# Substitutions in a minibinder against a Lightbulbvirus DUF5678 protein

The target is a DUF5678 domain-containing protein from Lightbulbvirus.

Target sequence: MKVYLSRYSNKDTYIKGFPDKKEVVVSMGEAVKLAREKIAETRGTTTFVGFKIHDLDENLKHSLPSY

Starting minibinder: SRLRDRAIRRLVRALGSGVDSRRSRRTIVAAGEVVARQLGFSERETRRVARVLASPRFRRRFKSSYRELRRDGADDEDIAFIAVYSAMAILLSQ

This is the structural model for those sequences.
Amino acid sequence: MKVYLSRYSNKDTYIKGFPDKKEVVVSMGEAVKLAREKIAETRGTTTFVGFKIHDLDENLKHSLPSY
Amino acid sequence: SRLRDRAIRRLVRALGSGVDSRRSRRTIVAAGEVVARQLGFSERETRRVARVLASPRFRRRFKSSYRELRRDGADDEDIAFIAVYSAMAILLSQ
């Protein structure tokens, strides 16, 4: 099932729900892989990156802050 | 590493089983701490995340996520990643 993957480069906008980018991804598994790769790139730095995954009905499924 | 891989398997099996016992809670805490530490979490973050992972509320909520992730072909590593970061998200909301 396709899902929405929302990306946040700022903790404040992540909390408030204003994503930098929102895209449709072919599956939950692919969305998780993309988020995991990006979060791993920022671990150990002061850079925030966060993701939210919604189903196509806009129900929140996962919330993934880098810190 | 073999330590990381074992912890991932133990965490995912315990979260996926749905069994809520003192033994399963201890398994989730111990394995969750190893996984969180390997992901670069601080000592304090690691302890707090592991406690959330073992909580009955998190475990009930995560059951549907576990089934969906498996249905979509997620491996144990992806499931452990989602569980740990979802627990962190809960901590940030408090």

All structures and binding changes described here are computational predictions, not experimental observations.

## Round 1: Y85D

Y85, in binder helix 5, rests against target I39, L64, P65 and S66. Y85D appears to leave predicted affinity lower. The variant cannot be placed reliably, probably because a short, charged side chain suits this largely nonpolar patch poorly. The starting sequence remains the working design.

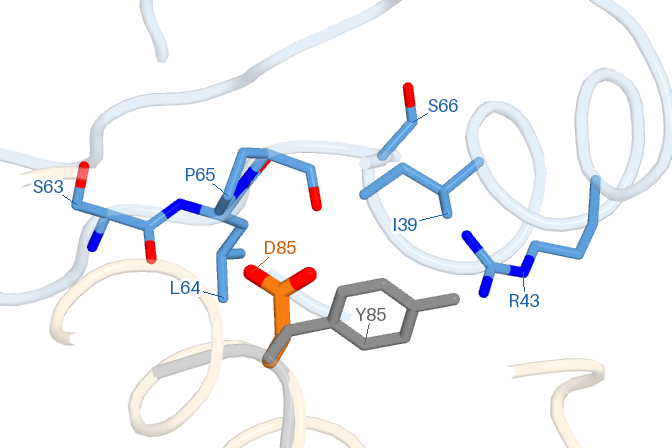
Y85D overlaid on the earlier pose, with the old side chain gray, the new one orange and target residues, including I39, L64 and P65, blue. Throughout, dashed lines are the polar contacts of just the one model drawn; the discussion ignores those that don't recur across predictions.

## Round 2: I82V

Binder I82, also in helix 5, contacts target V32, H62 and L64. Introduced into the working design, I82V produces a gain in predicted binding. Valine retains V32 and H62, while binder F81 reaches V32 and binder D72 hydrogen-bonds to the target M28 backbone. The smaller side chain may let its neighbors settle closer. I82V is carried forward.

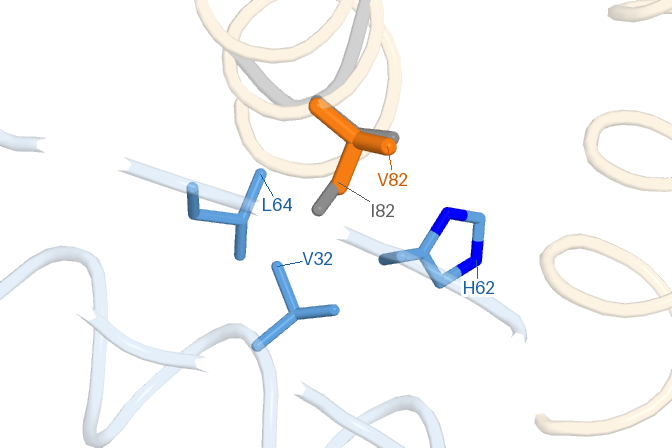
I82V beside target V32, H62 and L64.

## Round 3: Q38D and I90V

Neither Q38 in binder helix 2 nor I90 in helix 5 touches the target consistently. With Q38D and I90V, the binder is predicted to grip better. The new residues also lack lasting contacts, so the interface does not explain the gain, and neither can be credited alone. Both are kept.

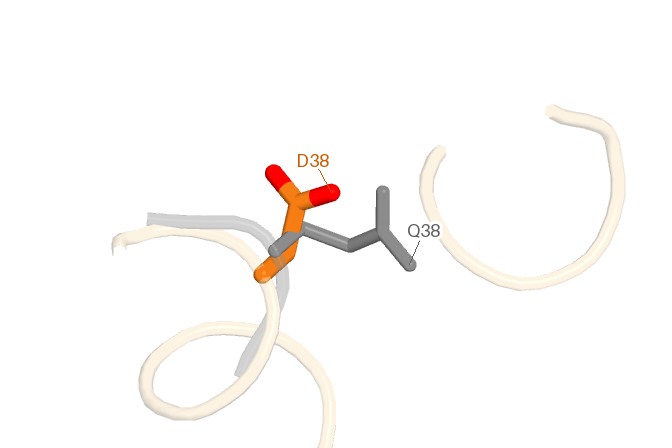
Q38D, with no target residue near enough to draw.

## Round 4: E68Y

E68, in binder helix 4, forms a salt bridge with target K61. Variant E68Y is predicted to be affinity-lowering. Tyrosine only grazes K61, which suggests that a neutral ring cannot replace the charge pair. E68 stays.

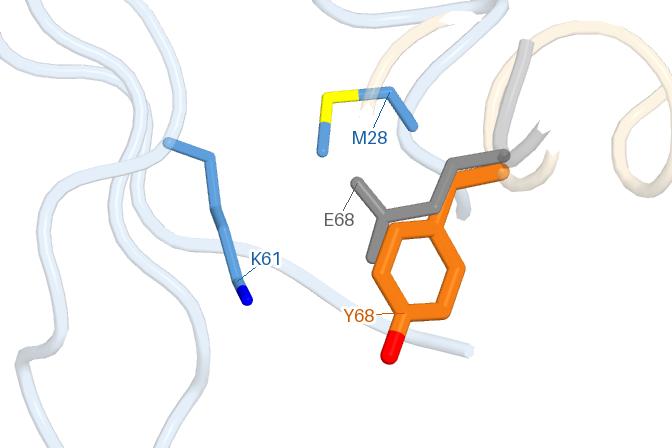
E68Y near target M28 and K61.

## Round 5: F81Y and V82R

In binder helix 5, F81 lies against target V32, R36 and I39, and V82 against V32 and H62. F81Y with V82R amounts to a large downgrade in modelled binding. No reliable pose emerges. Both substitutions bring polar groups toward nonpolar V32, a plausible cost, although this round cannot separate their effects. Neither is kept.

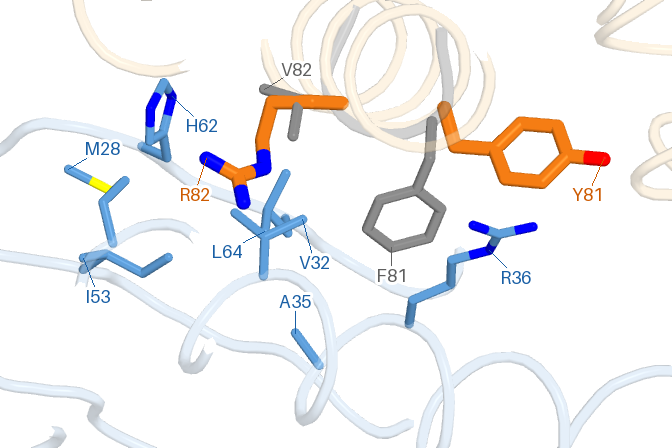
F81Y and V82R overlaid on the earlier pose, near target V32, R36 and H62.

## Round 6: V82Y

Binder V82 sits against target V32 and H62. V82Y appears to leave computed affinity far lower. The binding geometry becomes uncertain. Since valine also outperforms isoleucine, the site probably has too little room for a ring. V82 stays.

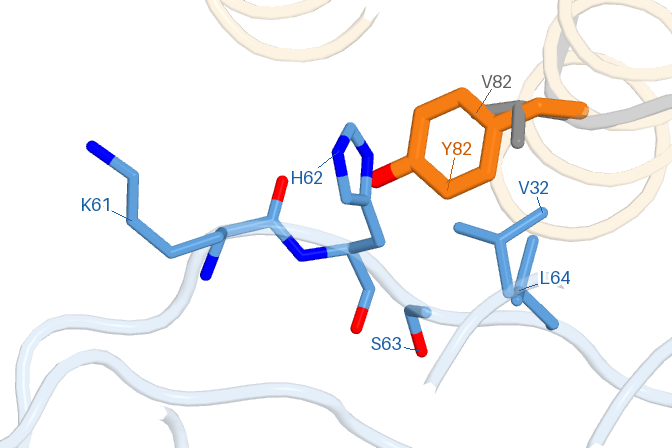
V82Y overlaid on the earlier pose, near target V32, H62 and L64.

## Round 7: Y85D and A89D

Binder Y85 covers target I39 and L64 through S66, and A89, a helical turn away, meets target S63 and P65. Introduced together, Y85D and A89D produce a large loss in predicted binding. The model finds no dependable pose, perhaps because burying carboxylates around P65 strips them of water without compensation. Both are discarded.

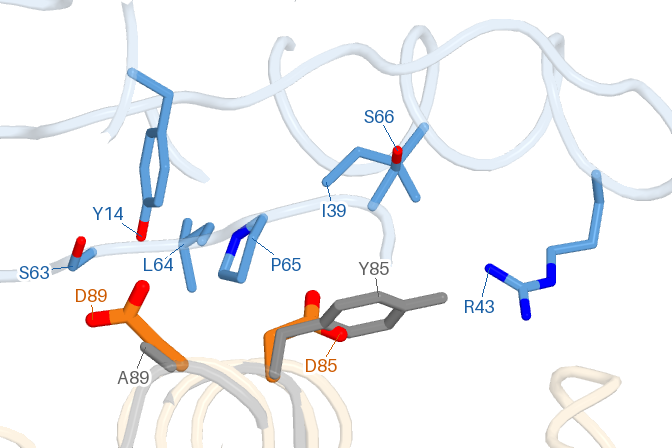
Y85D and A89D overlaid on the earlier pose, near target I39, S63 and P65.

## Round 8: L69Y

L69, in binder helix 4, lightly brushes target M28, V32 and H62. With L69Y, the binder is expected to grip less well. Tyrosine presses against those residues and hydrogen-bonds to H62, as does binder S86, but binder F81 loses target V32. The added bulk may shift helix 5 from a better position. L69 is retained.

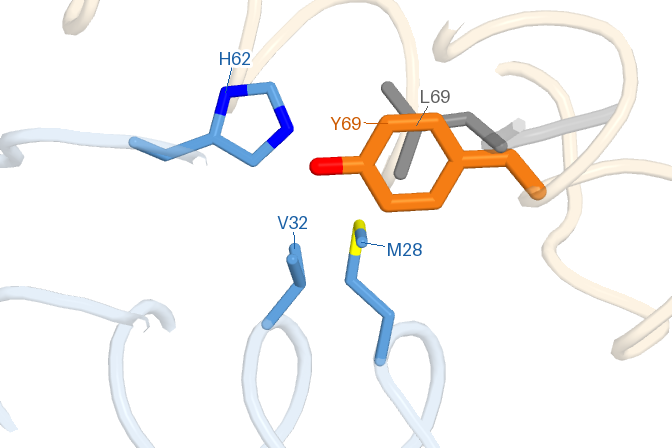
L69Y beside target M28, V32 and H62.

## Round 9: L69F and Y85W

Binder L69 skims target M28, V32 and H62, while Y85 contacts target I39 and L64 through S66. Variant L69F/Y85W is computed to be strongly affinity-lowering. Phenylalanine meets target M28, G29 and V32, and tryptophan exchanges I39 and L64 for target R43. Binder F81 again loses V32. Lost nonpolar packing may outweigh new contacts elsewhere with H62, though each substitution's share is unknown. The pair is dropped.

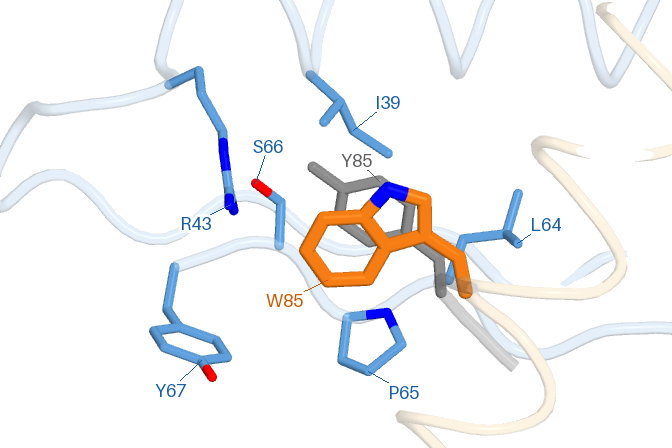
Y85W among target I39, R43, L64, P65 and S66.

## Round 10: E77W

E77, in binder helix 5, makes a salt bridge with target R36. E77W represents a large predicted downgrade to binding. Tryptophan lies against R36 without offsetting its charge, and binder F81 loses target V32. The missing charge pair is the likely cause, and E77 stays.

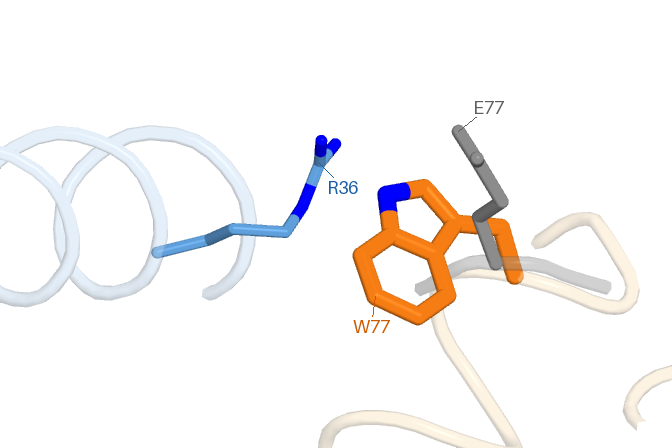
E77W beside target R36.

## Round 11: F81Y

Binder F81 contacts target V32, R36 and I39. On its own, F81Y seems to leave predicted affinity much lower. No trustworthy pose results, suggesting that this nonpolar site cannot accommodate an added hydroxyl. F81Y could therefore account for the loss in round 5, leaving the effect of V82R unresolved. F81 is retained.

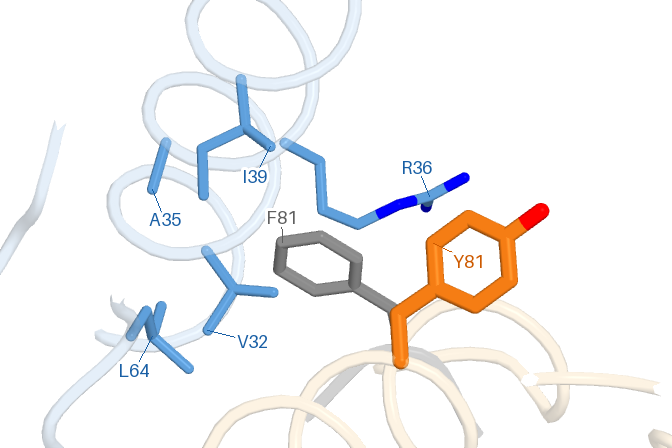
F81Y among target V32, A35, R36 and I39.

## Round 12: E68K

Binder E68 pairs with target K61. Placed in the working design, E68K produces a large loss in computed binding. The complex has no well-defined arrangement. Lysine presumably turns attraction into repulsion, consistent with a heavier penalty than for neutral tyrosine. The substitution is rejected.

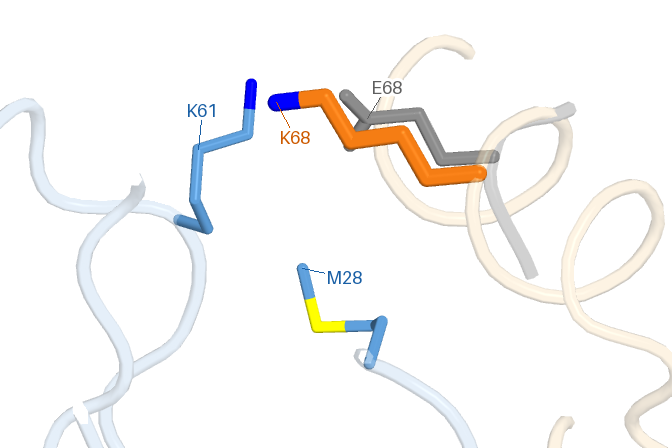
E68K overlaid on the earlier pose, near target M28 and K61.

## Round 13: Y85H

Binder Y85 lies across target I39, L64, P65 and S66. With Y85H, the binder is predicted to grip far better. Histidine keeps the packing with I39, L64 and S66 and hydrogen-bonds to the P65 backbone. Binder F41 and L92 gain contacts with target Y67 and K11, respectively. A compact ring that donates a hydrogen bond may fit here in a way that aspartate and the larger rings cannot. Y85H joins the working design.

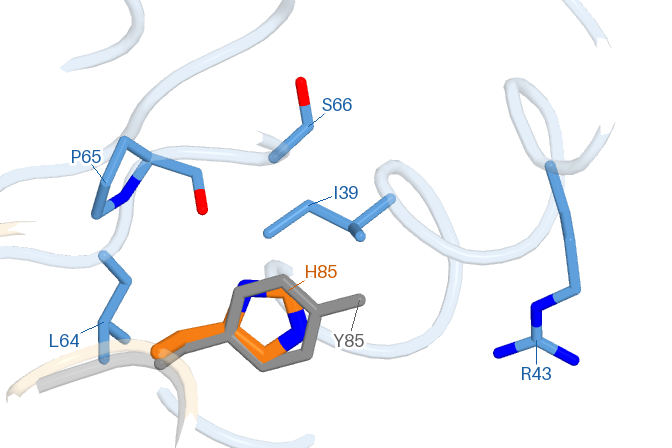
Y85H among target I39, L64, P65 and S66.

## Round 14: L69F and F81M

Binder L69 makes glancing contact with target M28, V32 and H62, while F81 rests on target V32, R36 and I39. Variant L69F/F81M is modelled as strongly affinity-lowering. Its placement is uncertain. Crowding at position 69, loss of the rigid ring at 81, or both could be responsible. Neither is kept.

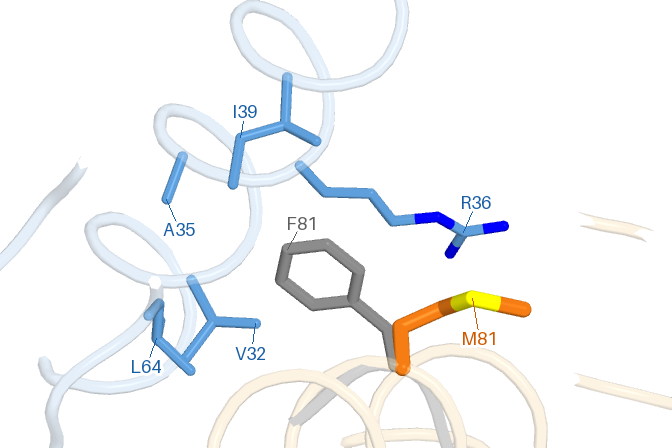
F81M overlaid on the earlier pose, near target V32, R36 and I39.

## Round 15: M88Y and L92Y

Late in binder helix 5, M88 touches target P65 and Y67, and L92 touches target K11, Y14 and P65. M88Y with L92Y amounts to a large downgrade in predicted binding. Those contacts persist, and Y92 adds target I15 and Y67, including a hydrogen bond to the Y67 backbone. Binder F41, however, loses Y67. The rings may displace it, but the contacts do not readily explain so large a loss. Both are discarded.

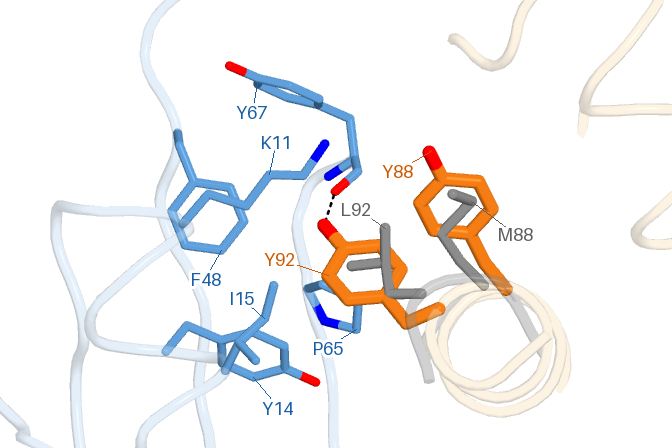
M88Y and L92Y near target K11, Y14, P65 and Y67.

## Round 16: F81I

Binder F81 spans target V32, R36 and I39. F81I appears to leave modelled affinity far lower. Isoleucine retains only R36, and binder D78 also loses V32, although the binder D38 backbone gains a hydrogen bond to target R43. The shorter, branched side chain probably cannot cover the same surface. F81 stays.

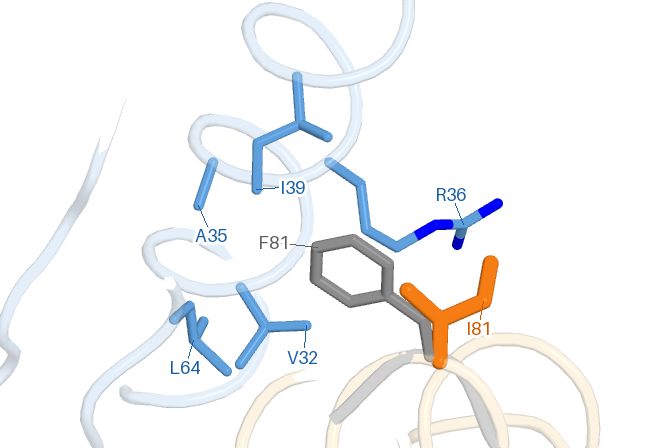
F81I beside target V32, R36 and I39.

## Round 17: V34R and M88E

V34, in binder helix 2, has no persistent target contact, while M88 lies against target P65 and Y67. Introduced into the working design, V34R and M88E produce a large loss in predicted binding. R34 finds no steady partner, E88 keeps only P65, and binder F41 and L92 lose target Y67 and K11, respectively. A charge may disrupt this nonpolar patch, although an effect of V34R on the binder's fold cannot be excluded. Neither is kept.

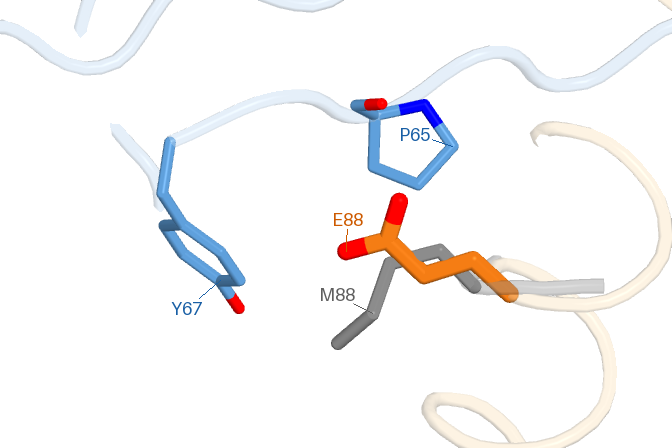
M88E beside target P65 and Y67.

## The design with Q38D, I82V, Y85H and I90V

The best design of the series carries these four substitutions and is predicted to bind far better than the starting sequence.

Final minibinder: SRLRDRAIRRLVRALGSGVDSRRSRRTIVAAGEVVARDLGFSERETRRVARVLASPRFRRRFKSSYRELRRDGADDEDIAFVAVHSAMAVLLSQ

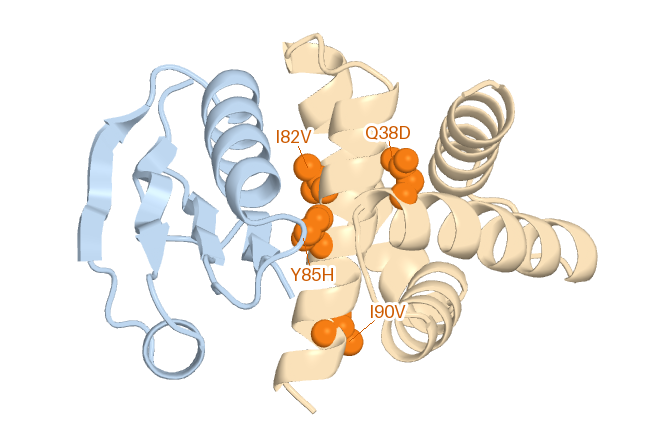
The final complex, with the target pale blue, the binder pale orange and side chains that differ from the start as orange spheres.

The predictions favor an interface carried by binder helix 5, with closely sized side chains. Position 81 prefers phenylalanine against target V32, R36 and I39, and position 82 a small valine against V32 and H62. Position 85 does best with histidine, which combines packing with a hydrogen bond to the target P65 backbone. Nonpolar binder residues M88, A89 and L92 complete the surface around P65.

The predictions also favor acidic binder residues opposite the target's positive charges: E68 for K61, and E77, alongside the untested D78, for R36. They argue against removing these charges, placing acids near target P65, replacing binder F81, or enlarging binder positions 69 and 82, even where a larger side chain adds contacts.